Biochemist: The site on heat shock protein HslJ from Hasllibacter halocynthiae features a loop methionine. What are we starting with?

The target: MRYLTLAVSMALAGCAATSEGETSLVGLWTVTEIGGAAPAGEEPAELGFAEDGALSGSTGCNRVLGTWVAEGGTLNIEQPGTTMRLCAPAAMEQERRFLDIVATVETWGVEDGVLVIAGPEGTIRAVR

The 63-residue minibinder: QIFIVFLFYGEYSLKFRVKAKSLDEAFEIIFKNLRRFIELEGVSEEDAKEMEKELKEIKKEMQ

Folding the sequences together gives this model.
């Protein structure tokens, strides 16, 4: 077994500055609609937008890890990491829709406490 | 370029799909996201060290 000690210097450039203007998006949102359908299964789907630009989420099956940048009503998400659990077919189909929508998201807005994110692959609605 | 990396360690099974211009850039993003996962999931310091070590070995094999 090999040990790796990584002496990580603080790298402050580029990691924090891009998300500072969109405070109404920040927080943990429970998903209520994915591509026109209510979430299936027993586990909630979620989107968490951290102030430092980190994205966390759950498809209802797997966790999603990434980054977000928003400016005005635009939203860009990079989701480079997921867990690889196998769930029931309906949950796996929902996960595919969730990931496709998030990967191609273009816009966001909050209306009456409901977050809507949207793009060419569809819309996700969520509450906090 | 799309880089797809799988990391398996104990109970953890992670897939990274990263769009990047180089292997080095891709793995900078992957390590950042692994460290975020470690923090959010409360992965033990011992397991975290092994996961990062494994990821570094995977990078070395892809070079």
């Amino acid at each position: 077994m090999r040990y790796l000690t990584l002496a990580v210097s603080m790298a402050l450039a580029g990691c924090a500055a891009t998300s500072e203007g969109e405070t109404s998006l920040v927080g943990l949102w429970t998903v209520t609609e994915i591509g026109g359908a209510a979430p299936a299964g027993e586990e909630p789907a979620e989107l968490g937008f951290a102030e430092d630009g980190a994205l966390s989420g759950s498809t209802g099956c797997n966790r999603v890890l990434g980054t977000w940048v928003a400016e005005g009503g635009t939203l860009n998400i990079e989701q480079p990491g997921t867990t690889m659990r196998l769930c029931a077919p309906a949950a796996m189909e929902q996960e595919r829709r969730f990931l496709d929508i998030v990967a191609t998201v273009e816009t966001w807005g909050v209306e009456d406490g409901v977050l809507v994110i949207a793009g060419p692959e569809g819309t996700i609605r969520a509450v906090r | 370029q799309i880089f797809i990396v799988f990391l398996f360690y104990g109970e953890y099974s992670l897939k990274f799909r990263v769009k990047a211009k180089s292997l080095d850039e891709a793995f900078e993003i992957i390590f950042k996201n692994l460290r975020r996962f470690i923090e959010l999931e409360g992965v033990s310091e011992e397991d975290a060290k092994e996961m990062e070590k494994e990821l570094k070995e995977i990078k070395k094999e892809m070079q």

Structural biologist: That methionine is the target's M84, contacted by binder F6, F8, S13 and K15. The binder's second strand pairs with the target backbone there, and its first helix lies alongside. Every structure and outcome here comes from prediction, with nothing measured.

Biochemist: With binder swaps R36K and F37V, is binding tightened or loosened?

Structural biologist: Loosened, by the prediction. In the first helix, R36 rested on target A54, and F37 on target L65 and T83. The mutant has no reliable pose. Valine may be too small to replace the ring, though either swap could be responsible.

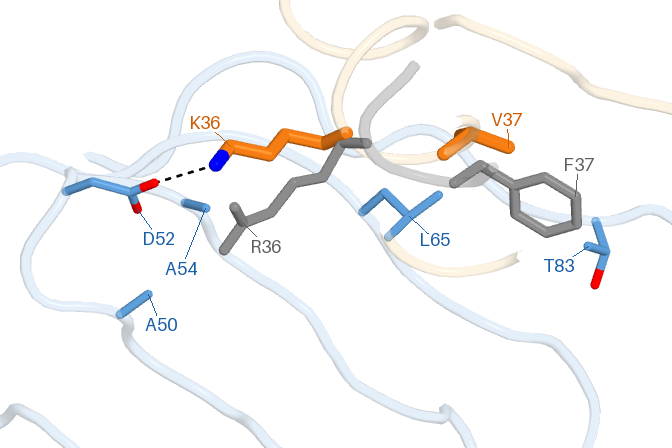
R36K and F37V near target A54, L65 and T83, with old side chains gray, new ones orange and target residues blue. Each close-up shows one of several predicted models, with close polar atoms joined by dashes; the discussion ignores those that don't recur across predictions.

Biochemist: Does a mutant with F6I, L14F, F37Y and L40A retain less affinity than the current lead?

Structural biologist: Yes, less is predicted. The original residues touched target M84, T83, L65 and S56, and now the placement is uncertain. Reshaping so many hydrophobic contacts may spoil the fit.

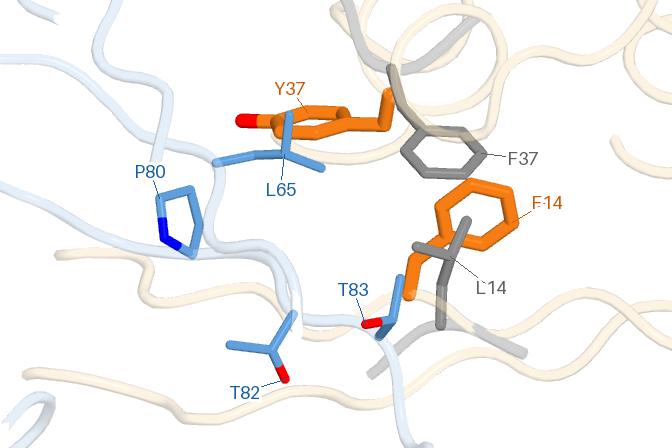
F37Y and L14F, laid onto the earlier pose, near target L65 and T83.

Biochemist: Is the mutant with F16Y, R17Y, E41H and K53Y the better binder?

Structural biologist: No, predicted worse, with no dependable pose. F16 lay against target G81, R17 made a backbone hydrogen bond with target P80, and K53 had no steady contact. E41 formed a salt bridge with target R63, which histidine is unlikely to replace.

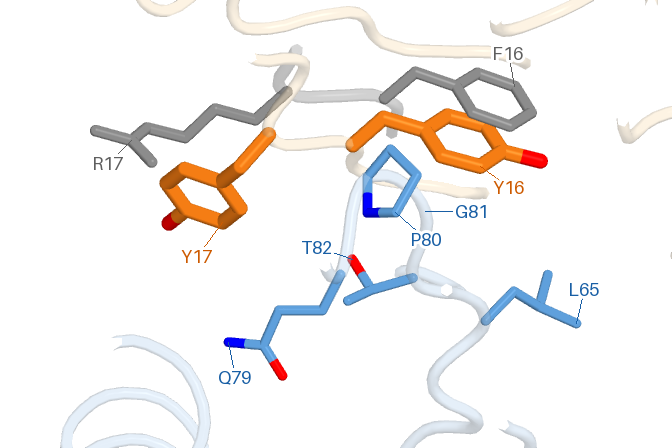
R17Y and F16Y, laid onto the earlier pose, near target P80 and G81.

Biochemist: True or false: V18Y with L40Y binds less tightly than the current lead.

Structural biologist: True, as modelled. Strand residue V18 grazed target P80, and helix residue L40 sat on target S56. Tyrosines may be too bulky there, but the mutant's pose is too uncertain to tell.

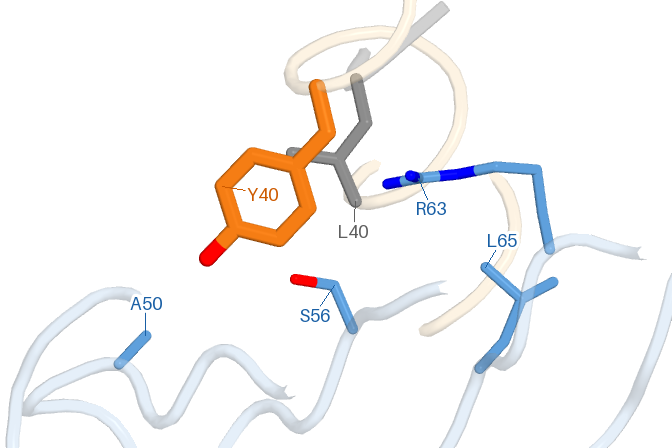
L40Y near target S56, R63 and L65.

Biochemist: Do K15N and K32E tighten or loosen binding?

Structural biologist: They are predicted to loosen it, leaving no trustworthy pose. K15 paired with the backbone of target T82 and leaned on target M84, while K32 had no steady partner. Asparagine is shorter and less suited to strands, which may matter.

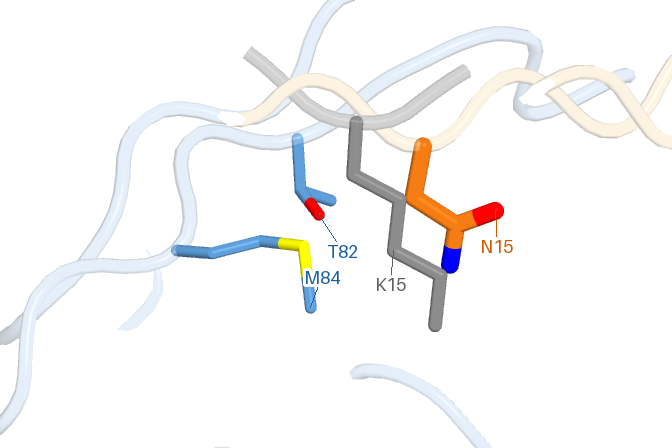
K15N near target T82 and M84.

Biochemist: Does V18T with E52Q retain less affinity?

Structural biologist: Yes, computed affinity drops, and the placement becomes unclear. V18 only brushed target P80, and E52, in the second helix, had no steady contact, so the contacts don't explain it.

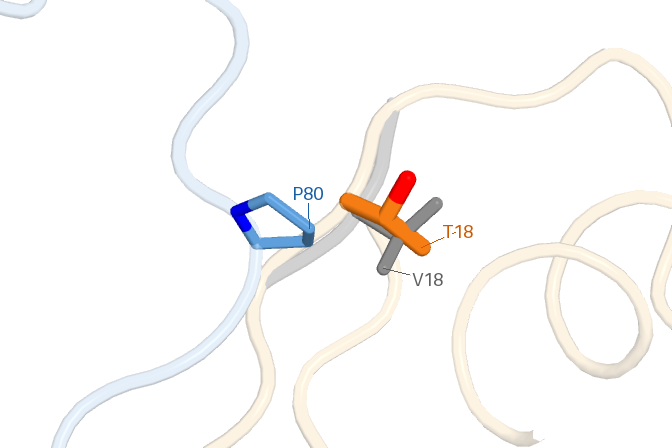
V18T, laid onto the earlier pose, near target P80.

Biochemist: Does I29R with L40S make a better binder?

Structural biologist: No, predicted worse, without a convincing pose. These helix residues rested on target P80 and S56, respectively. A long, charged arginine may fit poorly beside the proline, though the serine could also contribute.

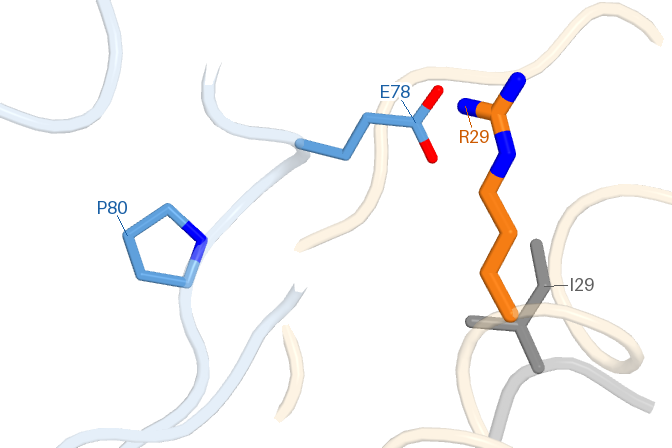
I29R near target E78 and P80.

Biochemist: True or false: E50R with E52D weakens binding.

Structural biologist: True, in the prediction. Neither second-helix residue touched the target steadily, yet the mutant has no reliable pose. The contacts offer no reason.

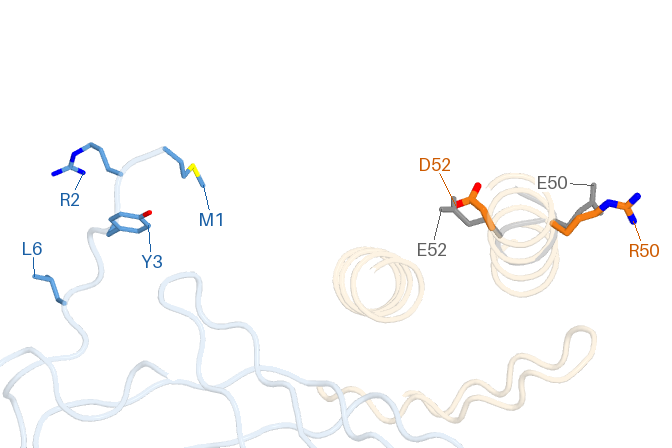
E50R and E52D with target M1, R2, Y3 and L6.

Biochemist: With S13R, K15M, L40E and E41N, is binding tightened or loosened?

Structural biologist: Loosened, the model suggests, and the pose is uncertain. S13 and K15 paired with target M84 and T82, L40 touched target S56, and E41 bridged to target R63. Crowding the methionine or removing that charge partner could hurt.

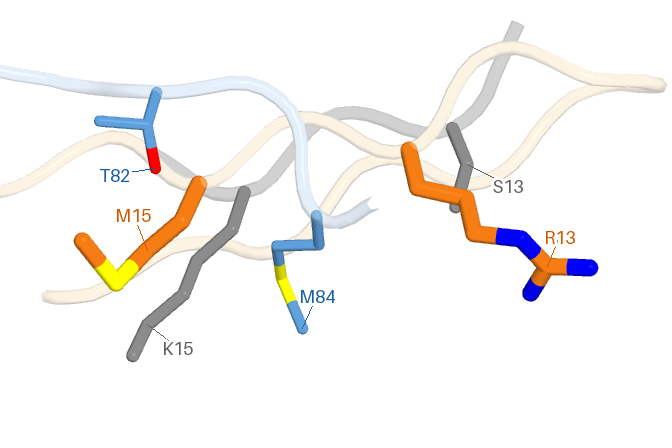
K15M and S13R near target T82 and M84.

Biochemist: Does S13A with A20T retain less affinity?

Structural biologist: No, it is predicted to hold more, and becomes the current lead. A13 keeps serine's backbone hydrogen bond and packing with target M84, while position 20 has no steady contact before or after. A methyl may suit the greasy methionine better than a hydroxyl, but the contacts are unchanged and neither swap is isolated.

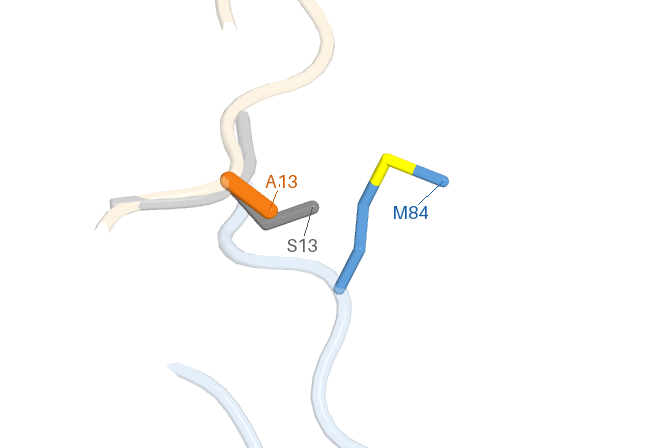
S13A beside target M84.

Biochemist: Is the mutant with F6L, L14F, N33S and E41Y the better binder?

Structural biologist: No, predicted worse. L6 still touches target M84, and F14 sits on target L65 and T83, which leucine only skimmed in the current lead. But S33 trades asparagine's hydrogen bond to the target G66 backbone for contact with L65, and Y41 touches target R63 without a salt bridge. The polar losses may outweigh the added packing.

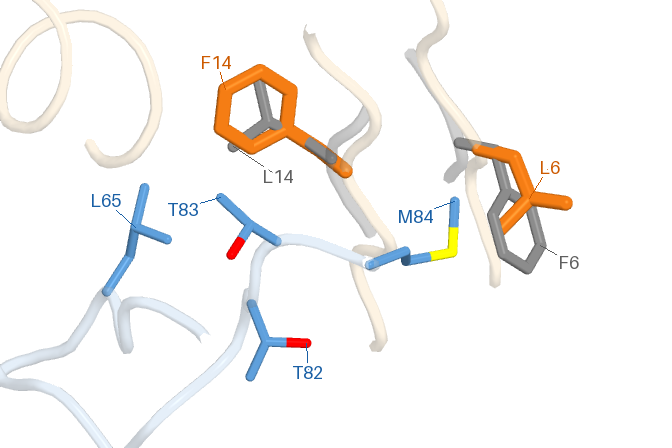
L14F and F6L near target L65, T83 and M84.

Biochemist: True or false: I29R with E41D binds less tightly.

Structural biologist: True, and the predicted loss is large, with no credible pose. I29 lay on target P80, and E41 paired with target R63. Aspartate keeps the charge but may lack the reach, and this is another losing mutant containing I29R.

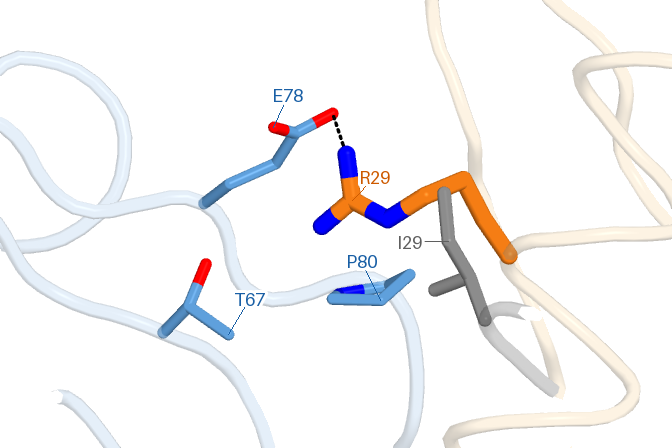
I29R near target T67, E78 and P80.

Biochemist: Do S22D and L40E tighten or loosen binding?

Structural biologist: They are predicted to tighten it, and both carry forward. Loop position 22 makes no steady contact either way. L40 only grazed target S56 and L65, whereas E40 forms a salt bridge with target R63, a plausible source of the gain. L40E appeared in a loser earlier, but with different companions, including the removal of E41.

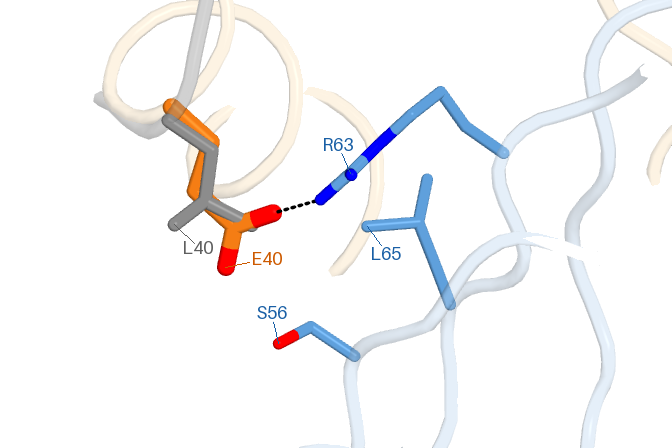
L40E near target S56, R63 and L65.

Biochemist: Does L14A with K15A retain less affinity?

Structural biologist: Yes, far less is predicted, and the pose is unresolved. L14 rested on target T83, while K15 paired with target T82 and covered M84. Alanine can still make backbone hydrogen bonds, so I suspect lost side-chain packing or a less stable strand.

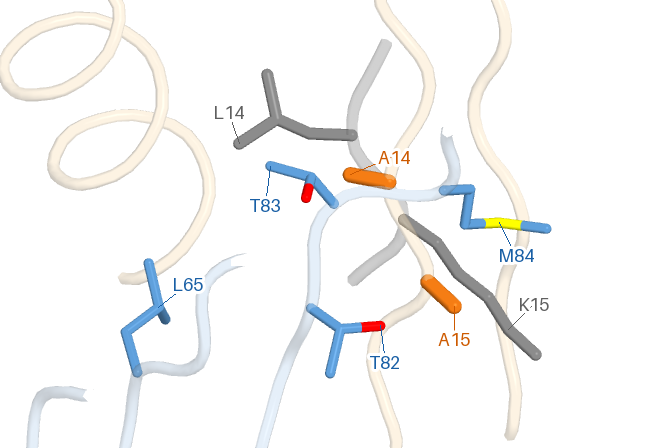
K15A and L14A near target T82, T83 and M84.

Biochemist: Is N33S with E46K the better binder?

Structural biologist: No, predicted much worse. N33 sat against target L65, while the smaller serine only skims target L65 and P80. Position 46, in the second helix, has no steady contact in either form. Looser packing may contribute, but the charge reversal could matter too.

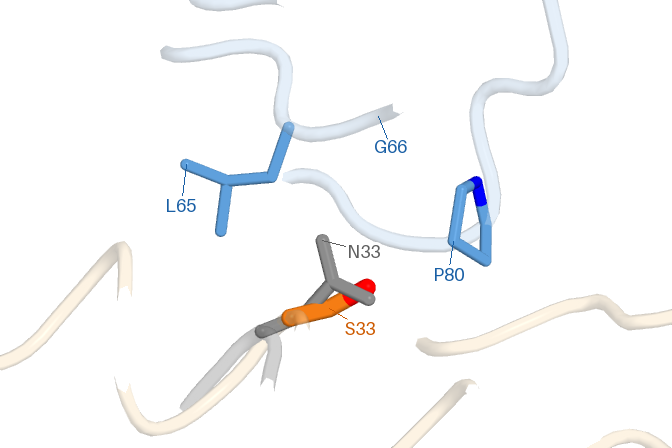
N33S near target L65, G66 and P80.

Biochemist: True or false: the mutant with E28K, I29S, N33S and M62Q binds less tightly.

Structural biologist: False; it is predicted to bind far more tightly, and becomes the current lead. Where I29 touched target P80, S29 contacts and hydrogen-bonds to target T67. S33 keeps asparagine's contact with target L65 and adds G66. Positions 28 and 62 remain without steady contacts. Elsewhere, binder A13 gains packing on target M84, and binder L14 and F16 on target L65. Two small residues together may let the helix settle closer, which would fit N33S losing in mutants that kept I29, though no swap is isolated.

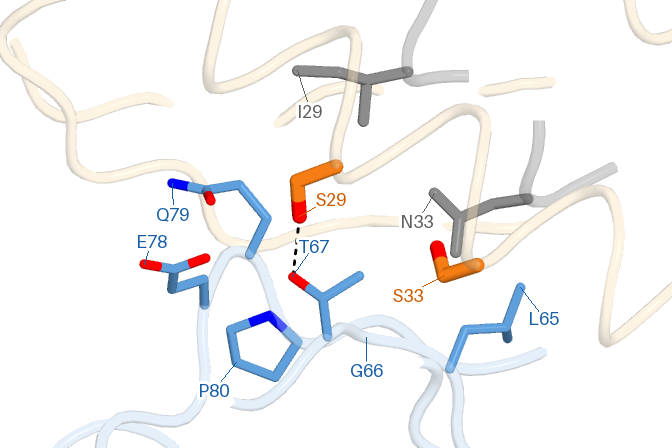
N33S and I29S near target L65, G66, T67 and P80.

Biochemist: With F6H, F16Y, R17H and S33L, is binding tightened or loosened?

Structural biologist: Greatly loosened, as computed, with no reliable pose. F6 covered target M84, F16 target L65 and G81, and S33 target L65 and G66. Besides its backbone bond to target P80, R17 touched target L99 and formed a salt bridge with D100. Histidine probably cannot keep that bridge, and leucine may crowd the helix contact.

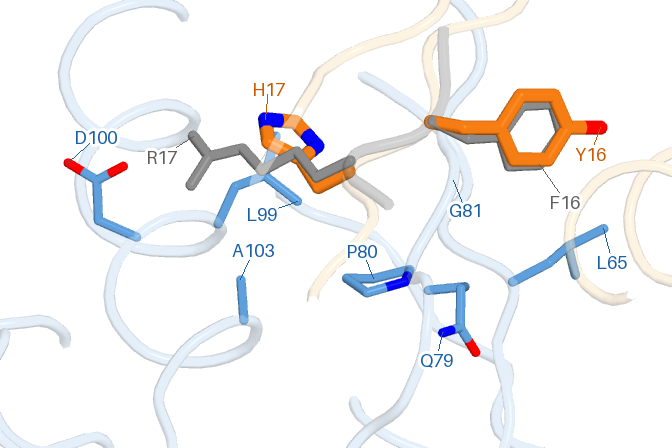
R17H and F16Y near target L65, G81, L99 and D100.

Biochemist: Does L14K with S33G retain less affinity?

Structural biologist: Yes, much less is predicted, and the placement is uncertain. L14 nestled against target L65 and T83, and S33 against target L65 and G66. Lysine would bring charge into a hydrophobic contact, and glycine may destabilize the helix.

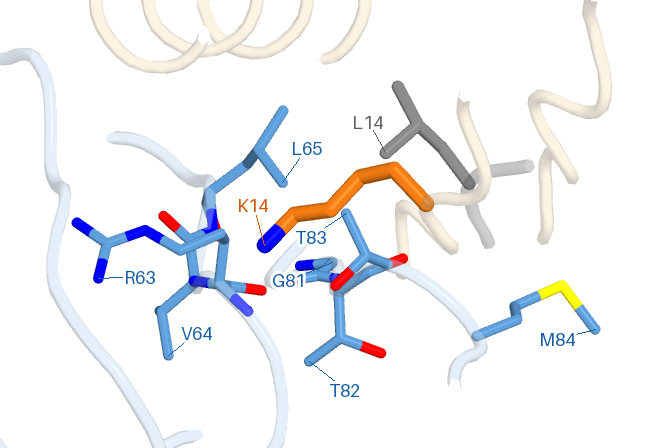
L14K, laid onto the earlier pose, near target L65 and T83.

Biochemist: Which design is best overall?

Structural biologist: The one carrying S13A, A20T, S22D, E28K, I29S, N33S, L40E and M62Q. It has a confidently modelled interface and is predicted to bind far better than the start.

Its sequence: QIFIVFLFYGEYALKFRVKTKDLDEAFKSIFKSLRRFIEEEGVSEEDAKEMEKELKEIKKEQQ

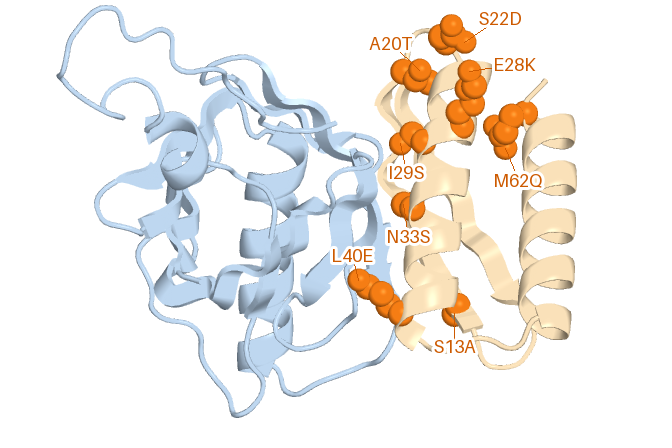
The final complex, with the target pale blue, the binder pale orange and side chains that differ from the start as orange spheres.

Biochemist: So what does this target want?

Structural biologist: The predictions favor a strand whose backbone pairs with target M84, T82 and P80 through binder A13, K15 and R17. They favor nonpolar cover for target M84 from binder F6, F8, A13 and the stem of K15, and for target L65 from binder L14, F16 and F37.

On the helix, they favor serines together at binder 29 and 33, facing target T67 and G66. Charges suit the edges: binder R17 pairs with target D100, and binder E41 with target R63, while binder E40 ends up hydrogen-bonded to target S56.

They disfavor mutants that trim or charge binder L14, shorten K15, replace R17, F37 or E41, or put arginine at 29. Every swap came with others, so these preferences are inferences from combinations.